# Designing a minibinder against an Agrilactobacillus acyl-CoA hydrolase

Target, acyl-CoA hydrolase from Agrilactobacillus: MDNPRQVITCKQTLAISNHRVFPQDLNNFGFMFGGRLLNLLDDVASISVSRFIRMKTVTAAIDQFNFIKSFQKDDAVCIETYVSGAGHRSIEIFAKVMGENLFTGERYLGATAFMTFVLQDHKVVTNELKPETAEEIAVVGSYEQRRATRKQELAANAKIGESLDLSLPWKINHHS

Starting binder: SEPFRLSRELRRLLRAMRRAAEEAGDEIAEIYYRGAVRAVRRNSGNPLQVAIAIEFFAGKLERHLEELRAS

Computed backbone of the complex, before any changes:
Amino acid sequence: MDNPRQVITCKQTLAISNHRVFPQDLNNFGFMFGGRLLNLLDDVASISVSRFIRMKTVTAAIDQFNFIKSFQKDDAVCIETYVSGAGHRSIEIFAKVMGENLFTGERYLGATAFMTFVLQDHKVVTNELKPETAEEIAVVGSYEQRRATRKQELAANAKIGESLDLSLPWKINHHS
Amino acid sequence: SEPFRLSRELRRLLRAMRRAAEEAGDEIAEIYYRGAVRAVRRNSGNPLQVAIAIEFFAGKLERHLEELRAS
């Protein structure tokens, strides 16, 4: 019995879900679902993570959410996710939220996002990721730059997180 | 030059999340609270996205706490 480190392709981690767009599913900005979109993304993304590594994870961040084009009433929305990078204890997922006209079959990009999952119980990433398509190679190839940028942003804003005033504005000097 | 401001409701929610994560005292709860804080840092120019992300992590935290109580 051996314990191989596996090479997992982005395609092997691909997870997909499809949903109809109804008028009540769009927010005031023409993007679908509001919080529903993030819940759907999280569910689909967690499947991609499990296909990369069969360990428990939790969602730690929603990174670089880009809204590109509003979805249309009566279109379908297809959420497509795959693993786009991995660190020591973390796994990055790239998500495409595609719109589809159900009468013509035309597809368009509505949104993209990156999400970060972290392994539980002090586990570390033991598998290797292999991109194959031009898109996957570009997305995976820029992972270290995205990670460095996020690290710089978090360091630059660390005091904000520690200093967030969560009190009610009219009770600033309550403690004396 | 004015810092990004959260709505009163979102500030109250973040405060509740902070207290709940501190009371739970476990890594998963802390990760979800930090996720909400990170959403403020990264999406400060898009108030709808900030609200949606905070509410997402609040839901994850709530479900986690329910699972802890059920076990």

All structures and binding effects described here are computed, and none has been measured.

## I31Q

I31Q, in the binder's second helix, is predicted to weaken binding. Isoleucine rests against V58 and A60 on a target strand, whereas glutamine leaves them and hydrogen-bonds to the target's Q120. Binder E27 also loses its salt bridge to target R89. The new hydrogen bond apparently cannot repay these losses, and the starting design remains the current lead.

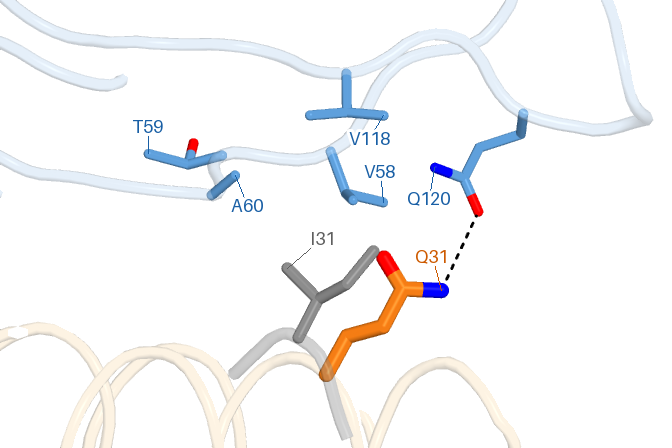
I31Q near target V58, A60 and Q120, with the old side chain gray, the new one orange and target residues blue. Dashes in these pictures mark polar contacts in a single prediction; the text counts only contacts that most of the models share.

## A53I

Computed binding goes up with A53I, in the third helix. Alanine only grazes target L38, while the larger isoleucine reaches target I62, probably filling space between nonpolar surfaces. Binder Q49 also gains contact with target F65. This mutant becomes the current lead.

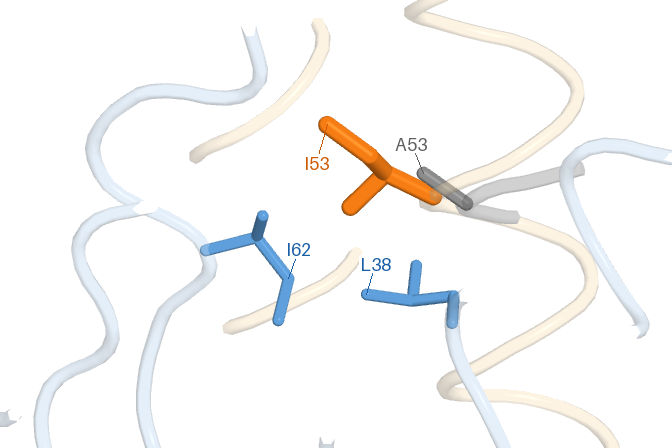
A53I beside target L38 and I62.

## V40Y, R42D and F57N

Together, V40Y, R42D and F57N are predicted to be severely damaging, and the mutant cannot be placed reliably on the target. In the current lead, V40 touches target L164, R42 forms salt bridges with target D63 and E153, and F57 covers the target strand from T59 to I62. Added bulk at 40, an acid facing acids at 42 and a lost ring at 57 could each be responsible. None is kept.

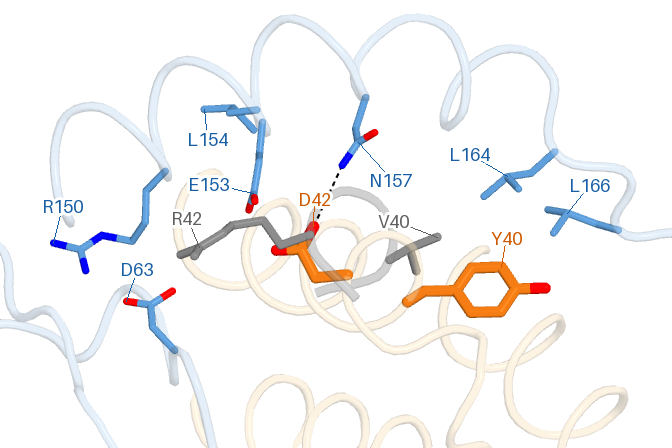
R42D and V40Y amid target D63, R150, E153 and L164.

## R15F

R15F, in the first helix, leaves computed binding about the same. Arginine hydrogen-bonds to the backbone of target L166 and lies along L166 to L168; phenylalanine retains only the contact with L166. Binder R11 and R41 pick up contacts with target P169 and N157, respectively, which may compensate. The current lead stands.

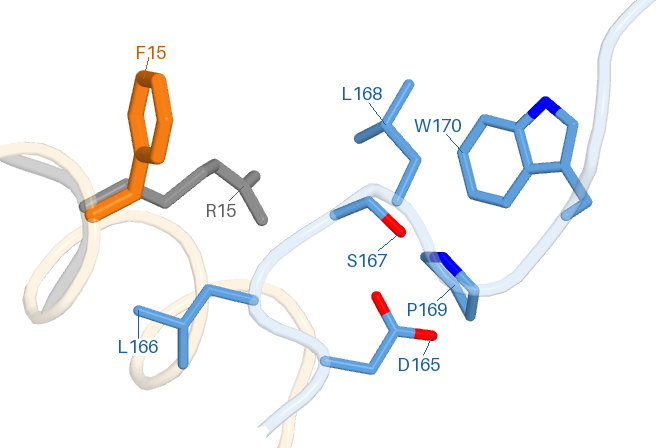
R15F alongside target L166, S167 and L168.

## E27D, I31W and R38W

The second-helix mutant carrying E27D, I31W and R38W is predicted to weaken binding and is set aside. The shorter aspartate loses a marginal contact with target R89. W31 keeps target V58 and A60 and adds V118, but W38 merely brushes target A61 and lacks arginine's hydrogen bond to the A60 backbone. That loss or the bulk of the tryptophans may be the cost, though the effects cannot be separated.

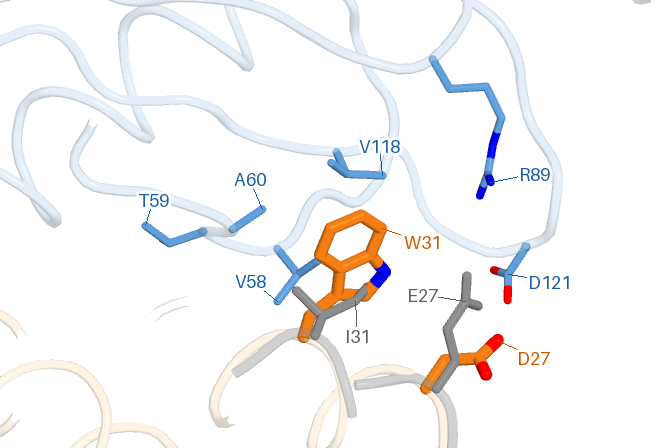
I31W and E27D near target V58, A60, R89 and V118.

## R18V

R18V is predicted to be tolerated. This first-helix arginine only skims target L166, and valine makes no lasting contact, so there is probably little to lose. The current lead is unchanged.

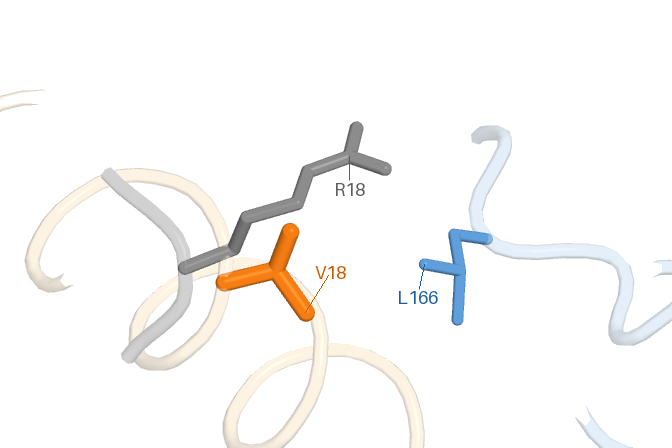
R18V near target L166.

## R41M

Computed binding hardly moves with R41M, in the second helix. Methionine preserves the contact with target L154 and touches N157 instead of G161. The binder's backbone hydrogen bond to N157 survives. The positive charge seems dispensable, but the substitution offers no gain and is not adopted.

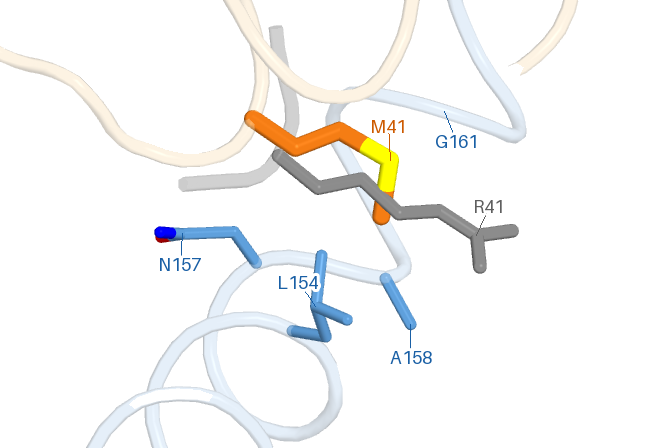
R41M beside target L154, N157 and G161.

## R41L

R41L is likewise predicted to be neutral. Leucine gives up target L154 and G161 and settles against N157, while binder R8 gains contact with target P169. The backbone hydrogen bond to N157 persists again, which may explain why these side chains are interchangeable. The current lead keeps arginine.

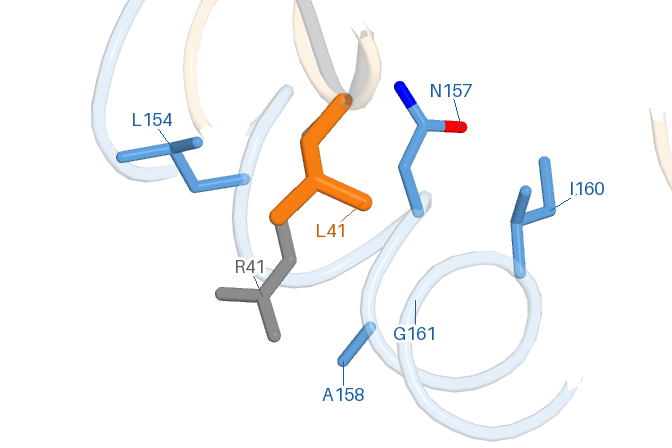
R41L beside target L154, N157 and G161.

## R18H

R18H has no appreciable effect on computed binding. Histidine loses the faint contact with target L166, the binder shifts on the target, and its Q49 parts from target F65. As with valine, position 18 appears to contribute little, and the substitution is left behind.

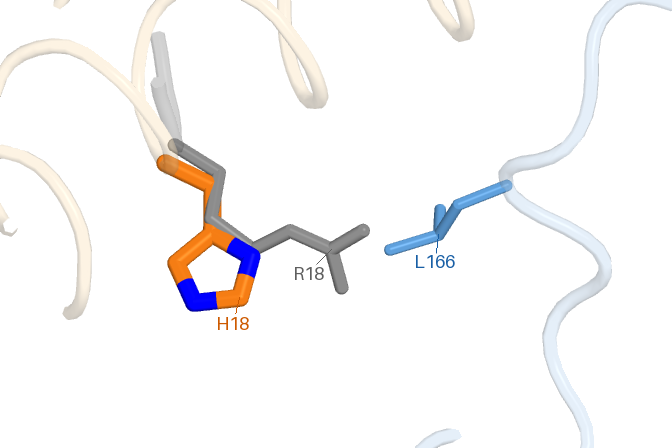
R18H near target L166.

## L14V, S44Q and F57S

Computed binding falls sharply with L14V, S44Q and F57S, so the current lead stays. Valine in the first helix no longer reaches target L166, while Q44, in a binder loop, makes firmer contact with target I160. Serine at 57 abandons the whole stretch from target T59 to I62, and binder Q49 loses target F65. Removal of the ring is a likely cause, although this mutant does not isolate it.

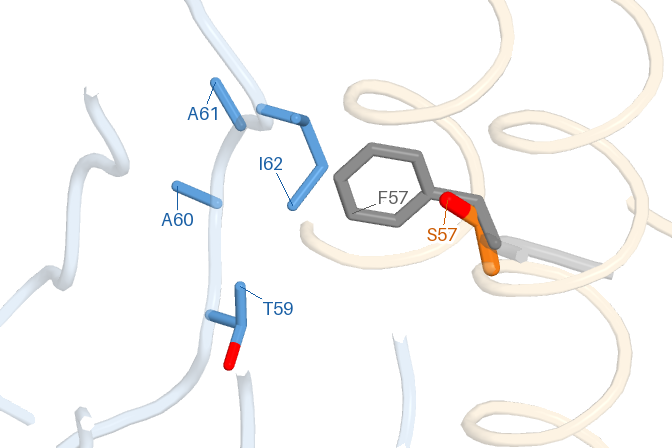
F57S opposite target T59, A60, A61 and I62.

## R15W, E27D and S44D

The combination of R15W, E27D and S44D is predicted to be tolerated, without improving on the current lead. Tryptophan reproduces arginine's contacts with target L166 to L168, including the hydrogen bond. The aspartates drop only glancing contacts, with target R89 at position 27 and target N157 and I160 at position 44. Binder R38 loses its hydrogen bond to target A60, suggesting that neither this loss nor E27D alone explains the earlier setback with I31W and R38W.

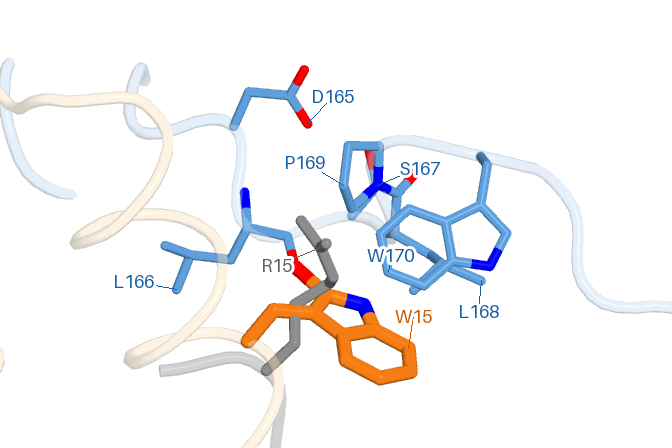
R15W alongside target L166, S167 and L168.

## R15T

With R15T, computed binding again holds level. The short threonine gives up all of arginine's contacts with target L166 to L168. Since aromatic and small polar replacements fare alike, this patch probably adds little despite looking well engaged. The substitution is not retained.

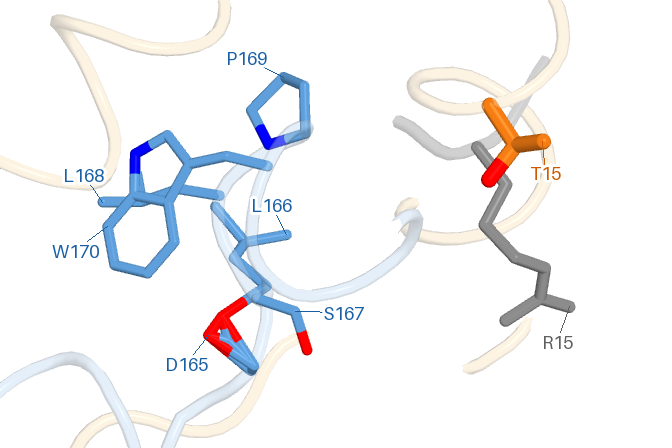
R15T near target L166, S167 and L168.

## R18Q, I28M and F56L

R18Q, I28M and F56L together are predicted to weaken binding greatly, leaving no dependable model of the complex. In the current lead, I28 meets target V58 and Q120, and F56 nestles among target L38, N39, D42, T59 and I62. Because position 18 tolerates other changes, suspicion falls on the smaller leucine at 56 or the more flexible methionine at 28. The mutant is discarded.

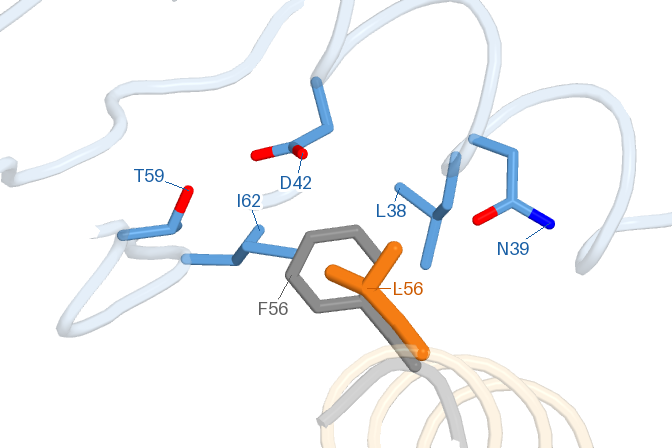
F56L among target L38, N39, D42, T59 and I62.

## L10I, R42S and I52A

The mutant with L10I, R42S and I52A is predicted to strengthen binding and becomes the current lead. Position 10 stays clear of the target. R42 had formed salt bridges with target D63 and E153, but close to the like-charged target R150; serine simply hydrogen-bonds to D63. Binder R38 takes over the salt bridge to D63, itself nearing R150 and releasing the A60 backbone. In the third helix, A52 retains target G34 but loses L38 and F67. Smaller side chains may ease crowding, but no single substitution can be credited.

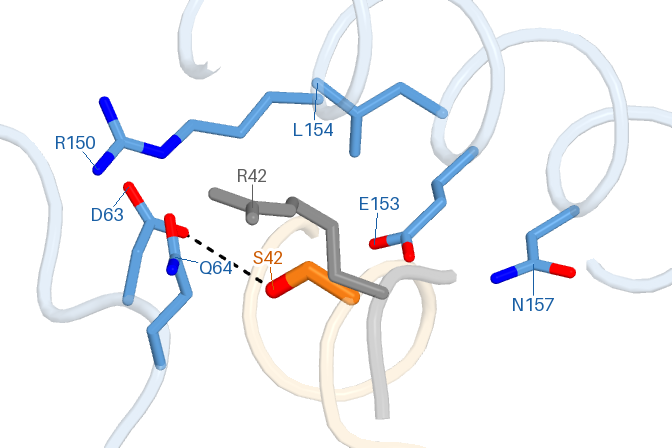
R42S near target D63, R150 and E153.

## F57P

F57P is predicted to be highly damaging, and no convincing bound arrangement emerges. Proline removes the ring that covers target T59 to I62, and it probably also distorts the third helix because it cannot donate a backbone hydrogen bond. Either effect could account for the result. The current lead keeps phenylalanine.

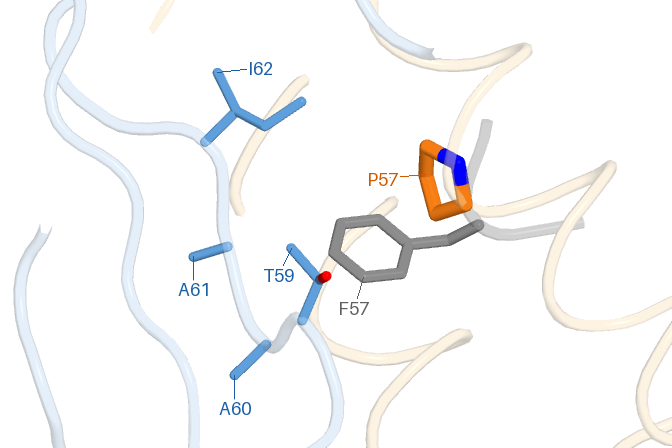
F57P opposite target T59, A60, A61 and I62.

## Q49I

Q49I, in the third helix, is predicted to be advantageous and is carried forward. Glutamine lies against target F67, whereas isoleucine engages F65, where a branched hydrocarbon plausibly suits the aromatic surface better than an amide. Binder R38, R41 and S42 also gain contacts with target R150, I160 and D63, respectively.

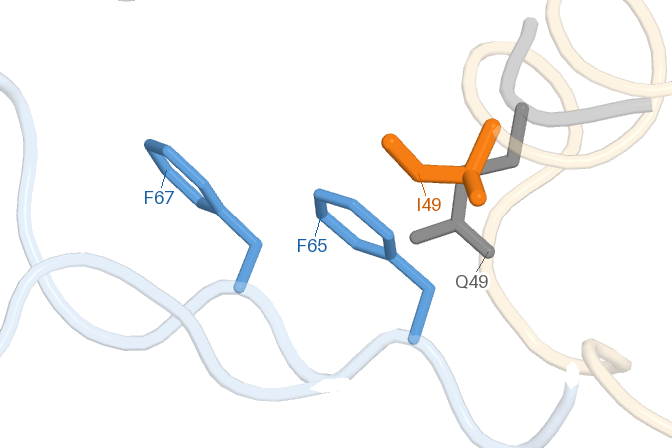
Q49I beside target F65 and F67.

## The final design

The best design overall combines L10I, R42S, Q49I, I52A and A53I. Its interface is modelled with confidence, and it is predicted to bind far more strongly than the starting design.

Final binder: SEPFRLSREIRRLLRAMRRAAEEAGDEIAEIYYRGAVRAVRSNSGNPLIVAAIIEFFAGKLERHLEELRAS

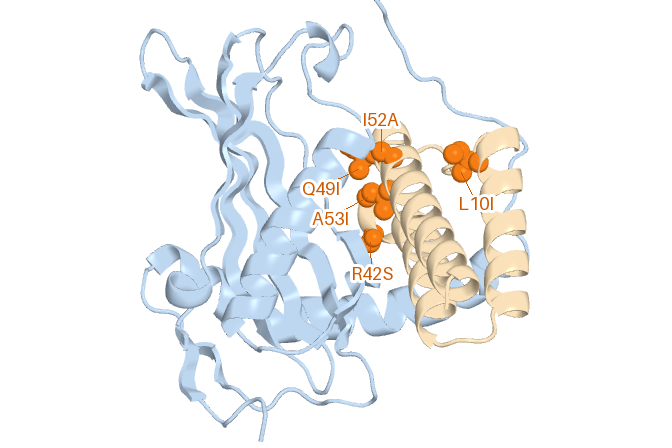
The final complex, with the target pale blue, the binder pale orange and side chains that differ from the start shown as orange spheres.

## What the target wants from a binder

The predictions favor a nonpolar face covering the target's V58 to I62 strand and nearby L38 and F65. On the binder, that means isoleucine at 49 and 53, each supported by a single substitution, and hydrophobic residues at 28 and 31. They also favor keeping F56 and F57: every mutant that alters either fares far worse, though only proline at 57 is tested alone.

Around this core, the final model pairs binder E27 with target R89, K60 with target D42, and R38 with target D63. A small polar residue at 42 and alanine at 52 are favored as part of a group. Binder positions 15, 18 and 41 accept varied side chains with little predicted effect. The changes to avoid are glutamine at 31, small or helix-breaking residues at 57 and, less certainly, paired tryptophans at 31 and 38 or an acid at 42 facing target D63 and E153.